# An antibody Fv against yeast Aim41

The target was altered inheritance of mitochondria protein 41 (Aim41), a mitochondrial protein of Saccharomyces cerevisiae. The site was a mostly helical surface where lysines surround a hydrophobic patch.

Target sequence: MLSAIKNKEIALKGKSADEYSLYDMYSKLISQRKDSINEFLANKRDDLVAKEQGEMDIIKKYMDQLPVSSELDIDQNVKKLLDALKTKAGEKKVQIKEIMGEIDWKSLPTEWKTSPTAIKNSIVKQFKEIFK

Starting Fv: VH: QVQLVQSGAEVKKPGASVKVSCKASGYTFTDHYIHWVRQAPGQGLEWMGYITTDSGDTKYHQNFKDRVTMTRDTSISTAYMELSRLRSDDTAVYYCARGDAPGVPPSFFEYWGQGTTVTVSS VL: DIVMSQSPSSLSASVGDRVTITCKSSQSIYDYEAEANDLAWYQQKPGKSPKLLIYWADFLDSGVPDRFSGSGSGTDFTLTISSLQPEDFATYYCQQIGDGTTFGQGTKLEIK

The predicted pose of the binder on its target:
Amino acid sequence: MLSAIKNKEIALKGKSADEYSLYDMYSKLISQRKDSINEFLANKRDDLVAKEQGEMDIIKKYMDQLPVSSELDIDQNVKKLLDALKTKAGEKKVQIKEIMGEIDWKSLPTEWKTSPTAIKNSIVKQFKEIFK
Amino acid sequence: QVQLVQSGAEVKKPGASVKVSCKASGYTFTDHYIHWVRQAPGQGLEWMGYITTDSGDTKYHQNFKDRVTMTRDTSISTAYMELSRLRSDDTAVYYCARGDAPGVPPSFFEYWGQGTTVTVSS
Amino acid sequence: DIVMSQSPSSLSASVGDRVTITCKSSQSIYDYEAEANDLAWYQQKPGKSPKLLIYWADFLDSGVPDRFSGSGSGTDFTLTISSLQPEDFATYYCQQIGDGTTFGQGTKLEIK
Repeated sequence: MLSAIKNKEIALKGKSADEYSLYDMYSKLISQRKDSINEFLANKRDDLVAKEQGEMDIIKKYMDQLPVSSELDIDQNVKKLLDALKTKAGEKKVQIKEIMGEIDWKSLPTEWKTSPTAIKNSIVKQFKEIFK
Repeated sequence: QVQLVQSGAEVKKPGASVKVSCKASGYTFTDHYIHWVRQAPGQGLEWMGYITTDSGDTKYHQNFKDRVTMTRDTSISTAYMELSRLRSDDTAVYYCARGDAPGVPPSFFEYWGQGTTVTVSS
Repeated sequence: DIVMSQSPSSLSASVGDRVTITCKSSQSIYDYEAEANDLAWYQQKPGKSPKLLIYWADFLDSGVPDRFSGSGSGTDFTLTISSLQPEDFATYYCQQIGDGTTFGQGTKLEIK
């Protein structure tokens, strides 16, 4: 477990590392542990469940050190952004790809403490309702 | 304006390799992934994989993973696809394509290169 | 791979006709996080690169005439051309973008 985390940090060292790559890695490791826990529960291996839960708790500790916003916070930020863009556009028809092009993808995920994927999904989800 | 310009047609013998280039302009190259799609004569479109242009990470379709290598050179905004151990059924037009959103695969392909015809014949 | 099946494989139609092309996926391609379907439609003319028409099943790409429309959800999707124009005779492909991506086999639309 800890060696996998350290190996990921080493692999990122010659590159621009960001906390969202680490978040995605931790999320994947947690998902793997949840799958194992479900399997061990089905086989009545409480000893292995406890081991996997302990490893998940360690991973969650590392994840809690990362700046991560809730889905609700992201949706609220996106809604404010889209409402402002709609007001600016007035009667002009807006295409979703124009909105995607207006976003500073290098700075906004950091400012909003989330991943680019979370922002994109929230925009797609809200676009139709806001730009009817 | 976004533009993807590919290298010219290639004629190869079975067993050889081909390397196709895709030069991007009109946007920040490292913001978008580059995908490769091929089309055999009279056939449909077949996705081969992508490369992340910022980090160089790749995802290959299972049918190609043992023979394809995708790379990029960020200093000249160019992606490359190399296919080795060519067979006659690799004869196709090979396209590069760019998605619609930065850093988020999978993606719809809004911009395409003009295609590179690769002919493999003995 | 998710298999995308188009129907029909080819059809003949006249200028002014309404045309419907269907695409069926082997499993649902609805994305619960985006609340959208991971489905696109492309037009391709001989010797040319494909052109994106519709994304997320029913969003029209910029510059695409509004006689094109998309509908459907989950596994069953439809591309409709409400009144064919001469420039619409082409081959049409659907695409899914779930885990990996796959295209339908194509539908060739020919002038009658």

Every structure and every effect on binding here was computed, not measured. Numbering is sequential along each chain. Binder residues are marked VH or VL, and unmarked residues belong to the target.

At the start, VL Y55, W56 and F59 gathered around the target's I96, while the VH CDR3 loop lay against W105 and the helix bearing K120. VL D61 and VH E110 formed salt bridges with K97, as did VL D58 with K128.

## The hydrophobic patch and its rim

On a first pass, VH D57Y with VL W56Q/D61W/S62Y was predicted to hurt binding greatly. VL W56 had covered I96, K120 and V124, and the replaced aspartates had paired with K15 and K97. Losing both ring and charges may have been too much, but the variant could not be placed reliably on the target.

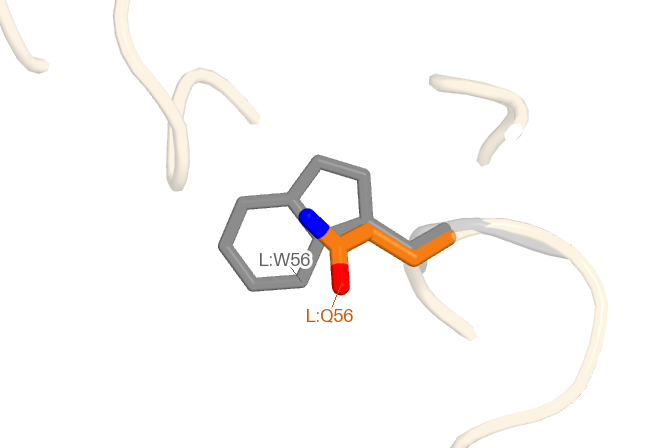
VL W56Q, with the old side chain gray and the new one orange; target residues, blue in other close-ups, are too distant to be drawn. Throughout, dashed lines are the polar contacts of just the one model drawn; the text counts only contacts that most of the models share.

Given VH P102Y with VL A34V/A36F/Y55L, predicted binding dropped sharply. No dependable pose emerged. VL A34 had sat against N121 and V124 with a backbone hydrogen bond to K125, an approach so close that a branched valine may not have fitted.

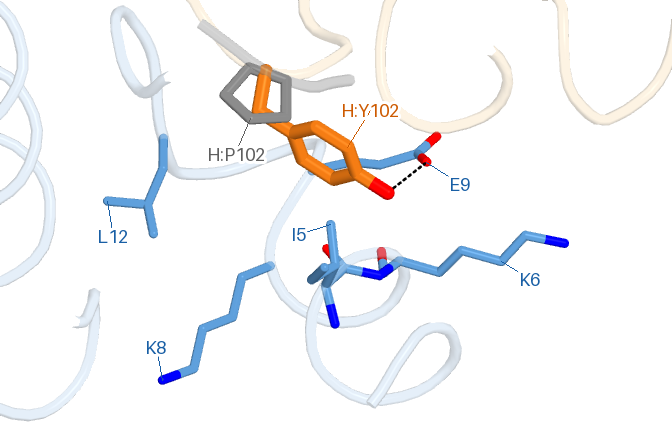
VH P102Y, with target I5, K6, K8, E9 and L12.

As far as modelled binding went, VH V104T with VL E33L/E35K was probably detrimental. The pose shifted: VH residue 104 left P116, T117 and K120 for W105, and VH P102 lost its hold on that tryptophan. VL L33 reached S27, I30 and M63, while VL K35 stayed against K125, now placing like charges together.

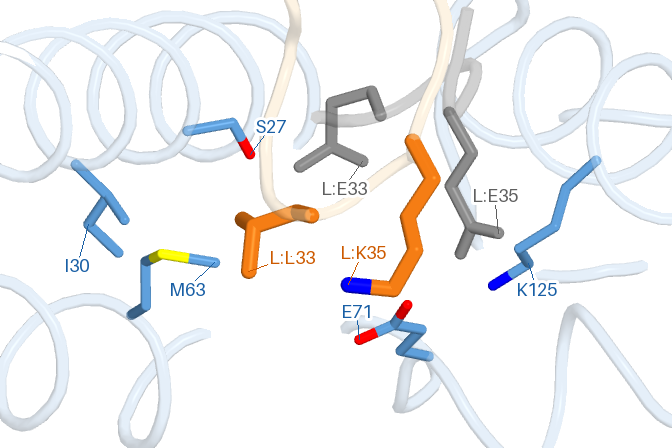
VL E33L/E35K, with target S27, I30, M63, E71 and K125.

VH T28W with VL E33L/F59D looked very harmful to predicted binding. VL F59 had rested against I96, F127 and K128, a largely nonpolar setting ill suited to aspartate. That was a plausible cause, although the new pose was too uncertain to confirm it.

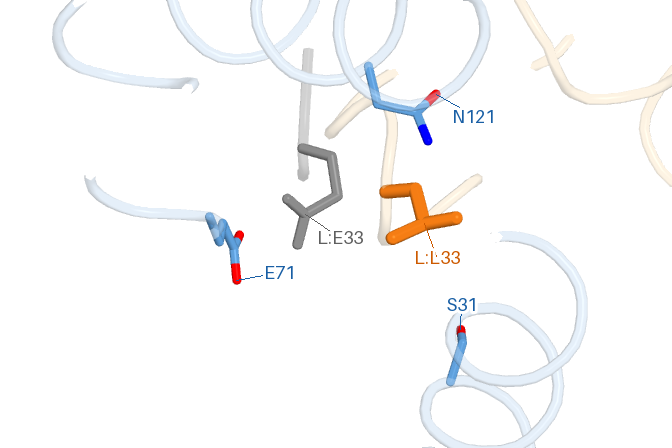
VL E33L, with target S31, E71 and N121.

Computed binding fell steeply given VH V104W with VL A34M/Y55I/F59W, and the start remained the running best. All the replaced residues had touched the target, and most grew larger. Crowding was therefore possible, but there was no trustworthy pose to inspect.

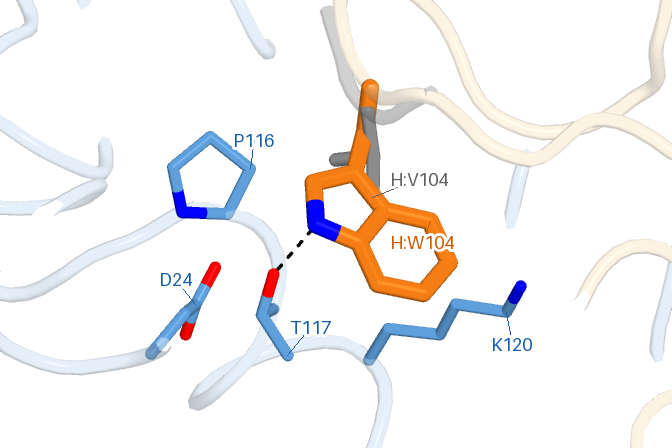
VH V104W, with target D24, P116, T117 and K120.

## VL CDR1 and the neighbouring loops

For predicted binding, VH P102Y with VL E33L/G100P was highly beneficial, and this variant became the running best. VL E33 had been near the like-charged E71; leucine removed that charge and lay against S27, S31 and N121. VH Y102 kept the W105 contact, VH D31 gained a salt bridge to K106, and VL P100 made no lasting contact. Relief of repulsion may have helped, though VL E33L had also appeared in losing variants, so its companions mattered.

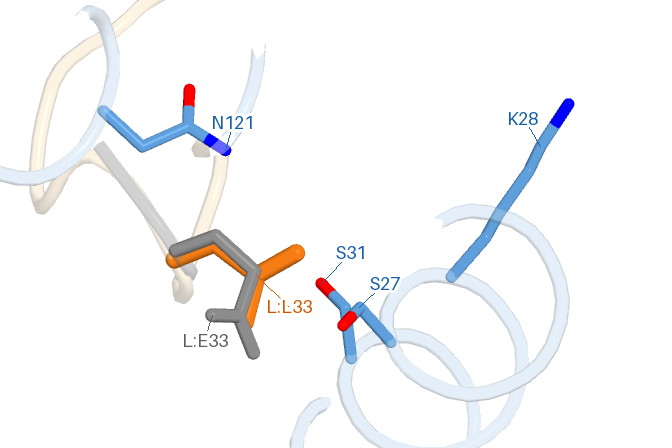
VL E33L, with target S27, K28, S31 and N121.

Adding VL A34V/D61Q/S62T was predicted to hurt binding badly. The mutations removed the charge that paired with K97 and again put valine beside the backbone bond to K125. With no credible pose, neither could be singled out.

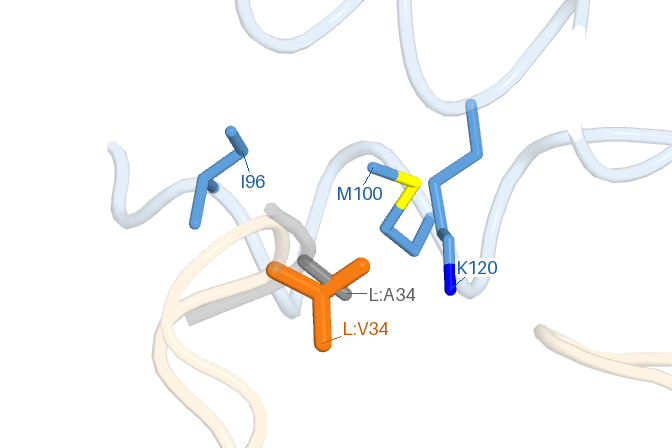
VL A34V, with target I96, M100 and K120.

Given VH A101M/V104T/P105D with VL N37F, expected binding plunged. The original residues had little or no contact with the target and the new pose was unresolved, so contacts did not explain the loss. Replacing proline might have changed the loop's shape.

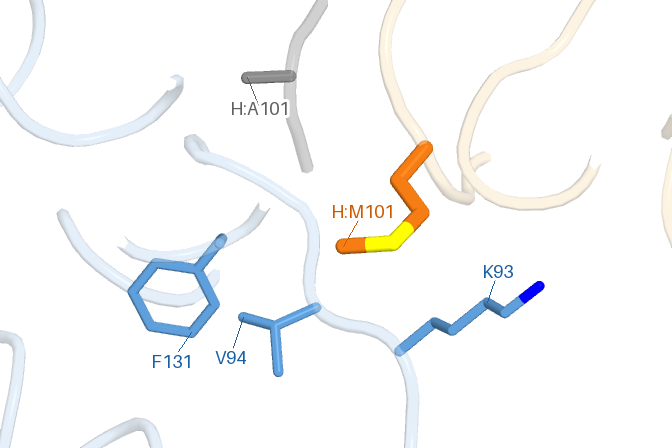
VH A101M, with target K93, V94 and F131.

In terms of modelled binding, VL L33N/F59Y/G98Y was strongly beneficial, and all three mutations were carried forward. VL N33 stayed against S27 and N121 and added a hydrogen bond to the S27 backbone, which leucine's side chain cannot make. VL Y98 newly engaged K28 through packing and a backbone hydrogen bond, and VL S28 bonded to D35. VL Y59 kept phenylalanine's contacts, so the new bonds seemed the likelier source of the gain.

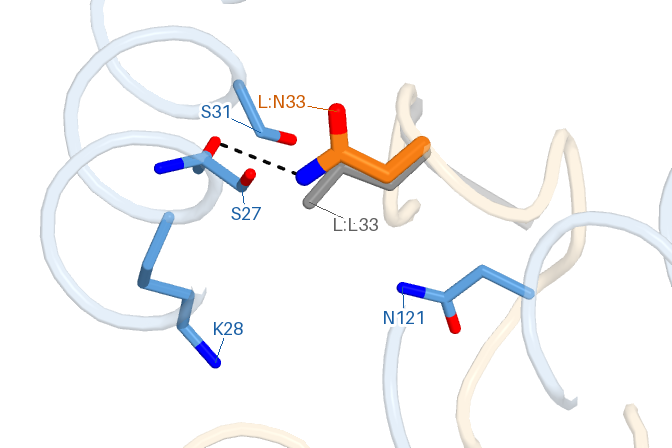
VL L33N, with target S27, K28, S31 and N121.

VH Y102K with VL N33L/A34S/Y59F was computed to hurt binding. VH Y102 had covered M100, W105 and K120, whereas lysine only grazed P116 and brought positive charge to a lysine-rich surface. The hydrogen bond to S27 also vanished. VL S34 and VL F59 preserved their predecessors' contacts, making them less likely causes.

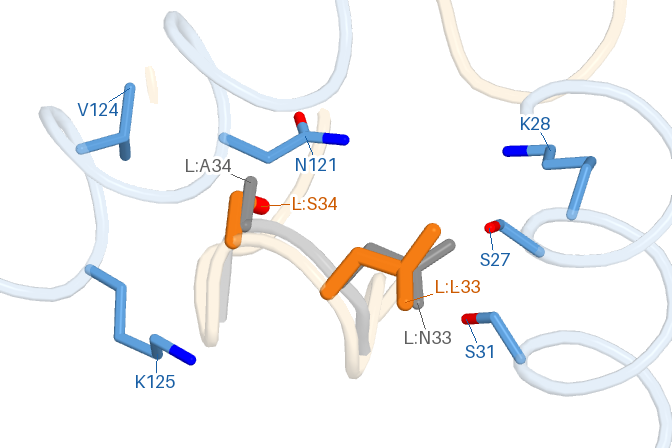
VL N33L/A34S, with target S27, K28, S31, N121, V124 and K125.

As for predicted binding, VL D31Y/A34W/W56H/L60Y was severely detrimental. VL Y31 and VL W34 found new contacts around S27, but the backbone bond to K125 was lost and VL N33 came away from S27 and N121. VL H56 kept V124 while losing I96 and M100. The added contacts apparently could not replace the old ones.

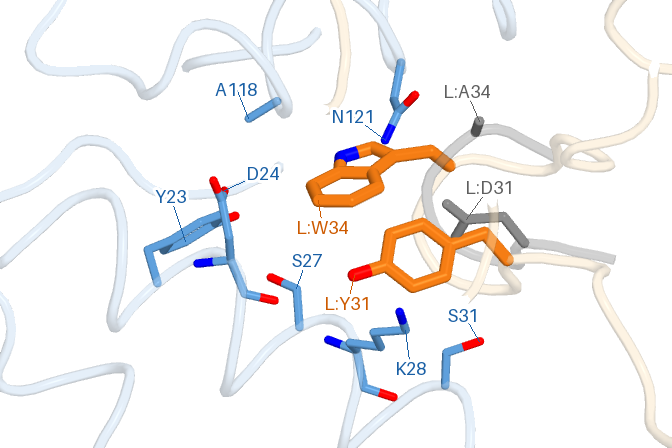
VL D31Y/A34W, with target Y23, D24, S27, K28, S31, A118 and N121.

## VH CDR3 and VL CDR2 around K97

VH A101F with VL S28Y/N33T/D61Y seemed binding-neutral in the prediction and was not kept. VH F101 reached M100 and K120, and VL Y28 lay along D35, N38 and E39. VL T33 bonded to N121 instead of S27, while VL Y61 replaced the K97 salt bridge with a hydrogen bond. Gains and losses may have cancelled.

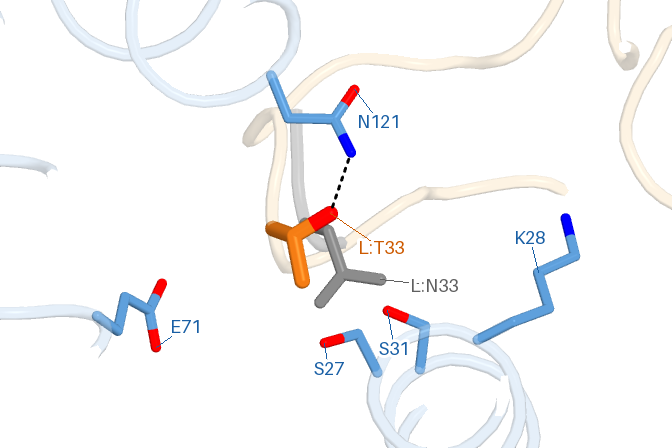
VL N33T, with target S27, K28, S31, E71 and N121.

Given VH D100L/A101V/Y102P with VL A34S, predicted binding rose slightly, making this the running best. VH L100 met K97, whose long side chain offers nonpolar surface. VH V101 settled against M100, W105 and K120, where alanine had made only glancing contact, and the restored VH P102 held M100 and W105. VL S34 kept alanine's contacts, so fuller packing by the VH loop was the likelier explanation.

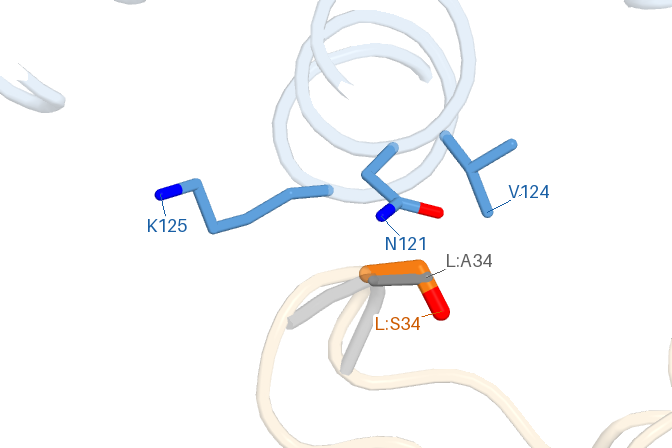
VL A34S, with target N121, V124 and K125.

As far as computed binding went, VL Y30W/Y55Q/W56Y/S62E was about neutral, and the running best stood. VL Q55 still touched I96, but VL Y56 retained only V124. VL E62 gave up a hydrogen bond to K97 and sat near the like-charged E98, while VL W30 stayed peripheral. New packing elsewhere, including VH L100 against M100, may have compensated.

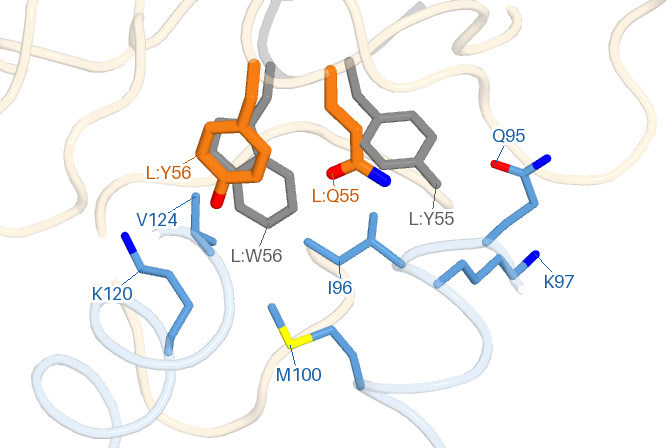
VL Y55Q/W56Y, with target Q95, I96, K97, M100, K120 and V124.

VH E110Y with VL N33D/Y59T was predicted to weaken binding greatly. VH Y110 touched K97 but could not form the salt bridge. VL D33, lacking asparagine's amide donor, lost the bond to the S27 backbone, and the small VL T59 no longer reached I96 or F127. Any of these could have contributed.

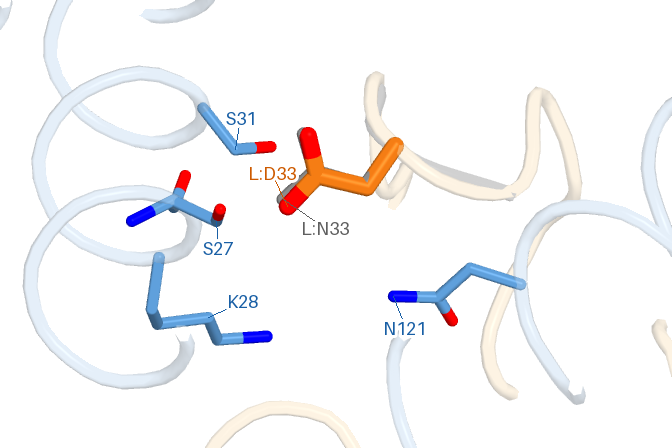
VL N33D, with target S27, K28, S31 and N121.

## The whole interface

The best design carried VH D100L/A101V and VL E33N/A34S/F59Y/G98Y/G100P. It was predicted to bind far better than the start, with a confidently modelled interface.

Final Fv: VH: QVQLVQSGAEVKKPGASVKVSCKASGYTFTDHYIHWVRQAPGQGLEWMGYITTDSGDTKYHQNFKDRVTMTRDTSISTAYMELSRLRSDDTAVYYCARGLVPGVPPSFFEYWGQGTTVTVSS VL: DIVMSQSPSSLSASVGDRVTITCKSSQSIYDYNSEANDLAWYQQKPGKSPKLLIYWADYLDSGVPDRFSGSGSGTDFTLTISSLQPEDFATYYCQQIYDPTTFGQGTKLEIK

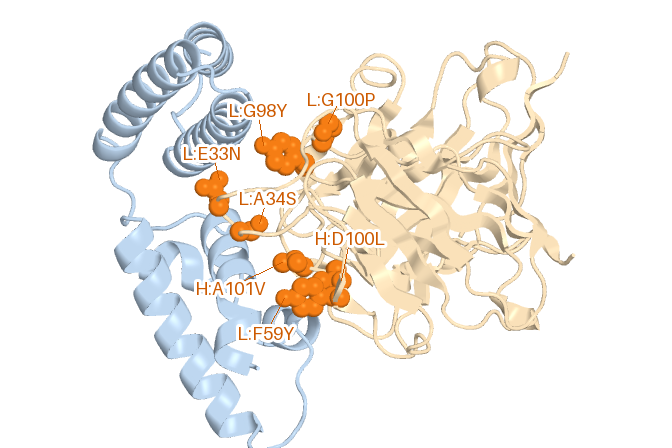
The final complex, with the target pale blue, the binder pale orange and side chains that differ from the start as orange spheres.

Because mutations always came in groups, the preferences at single positions are inferences. The predictions favored aromatic cover for I96, V124 and F127, from tryptophan or tyrosine at VL 56 and tyrosine or phenylalanine at VL 59. They also favored nonpolar residues at VH 100–102 and 104 against K97, M100, W105 and K120. Around this core, acids at VH 54, VH 110, VL 58 and VL 61 paired with lysines. Asparagine at VL 33 and tyrosine at VL 98 suited S27 and K28, and alanine or serine at VL 34 allowed the backbone bond to K125.

The predictions argued against an acid at VL 33, anything larger than serine at VL 34, a small polar residue at VL 59 and lysine at VH 102.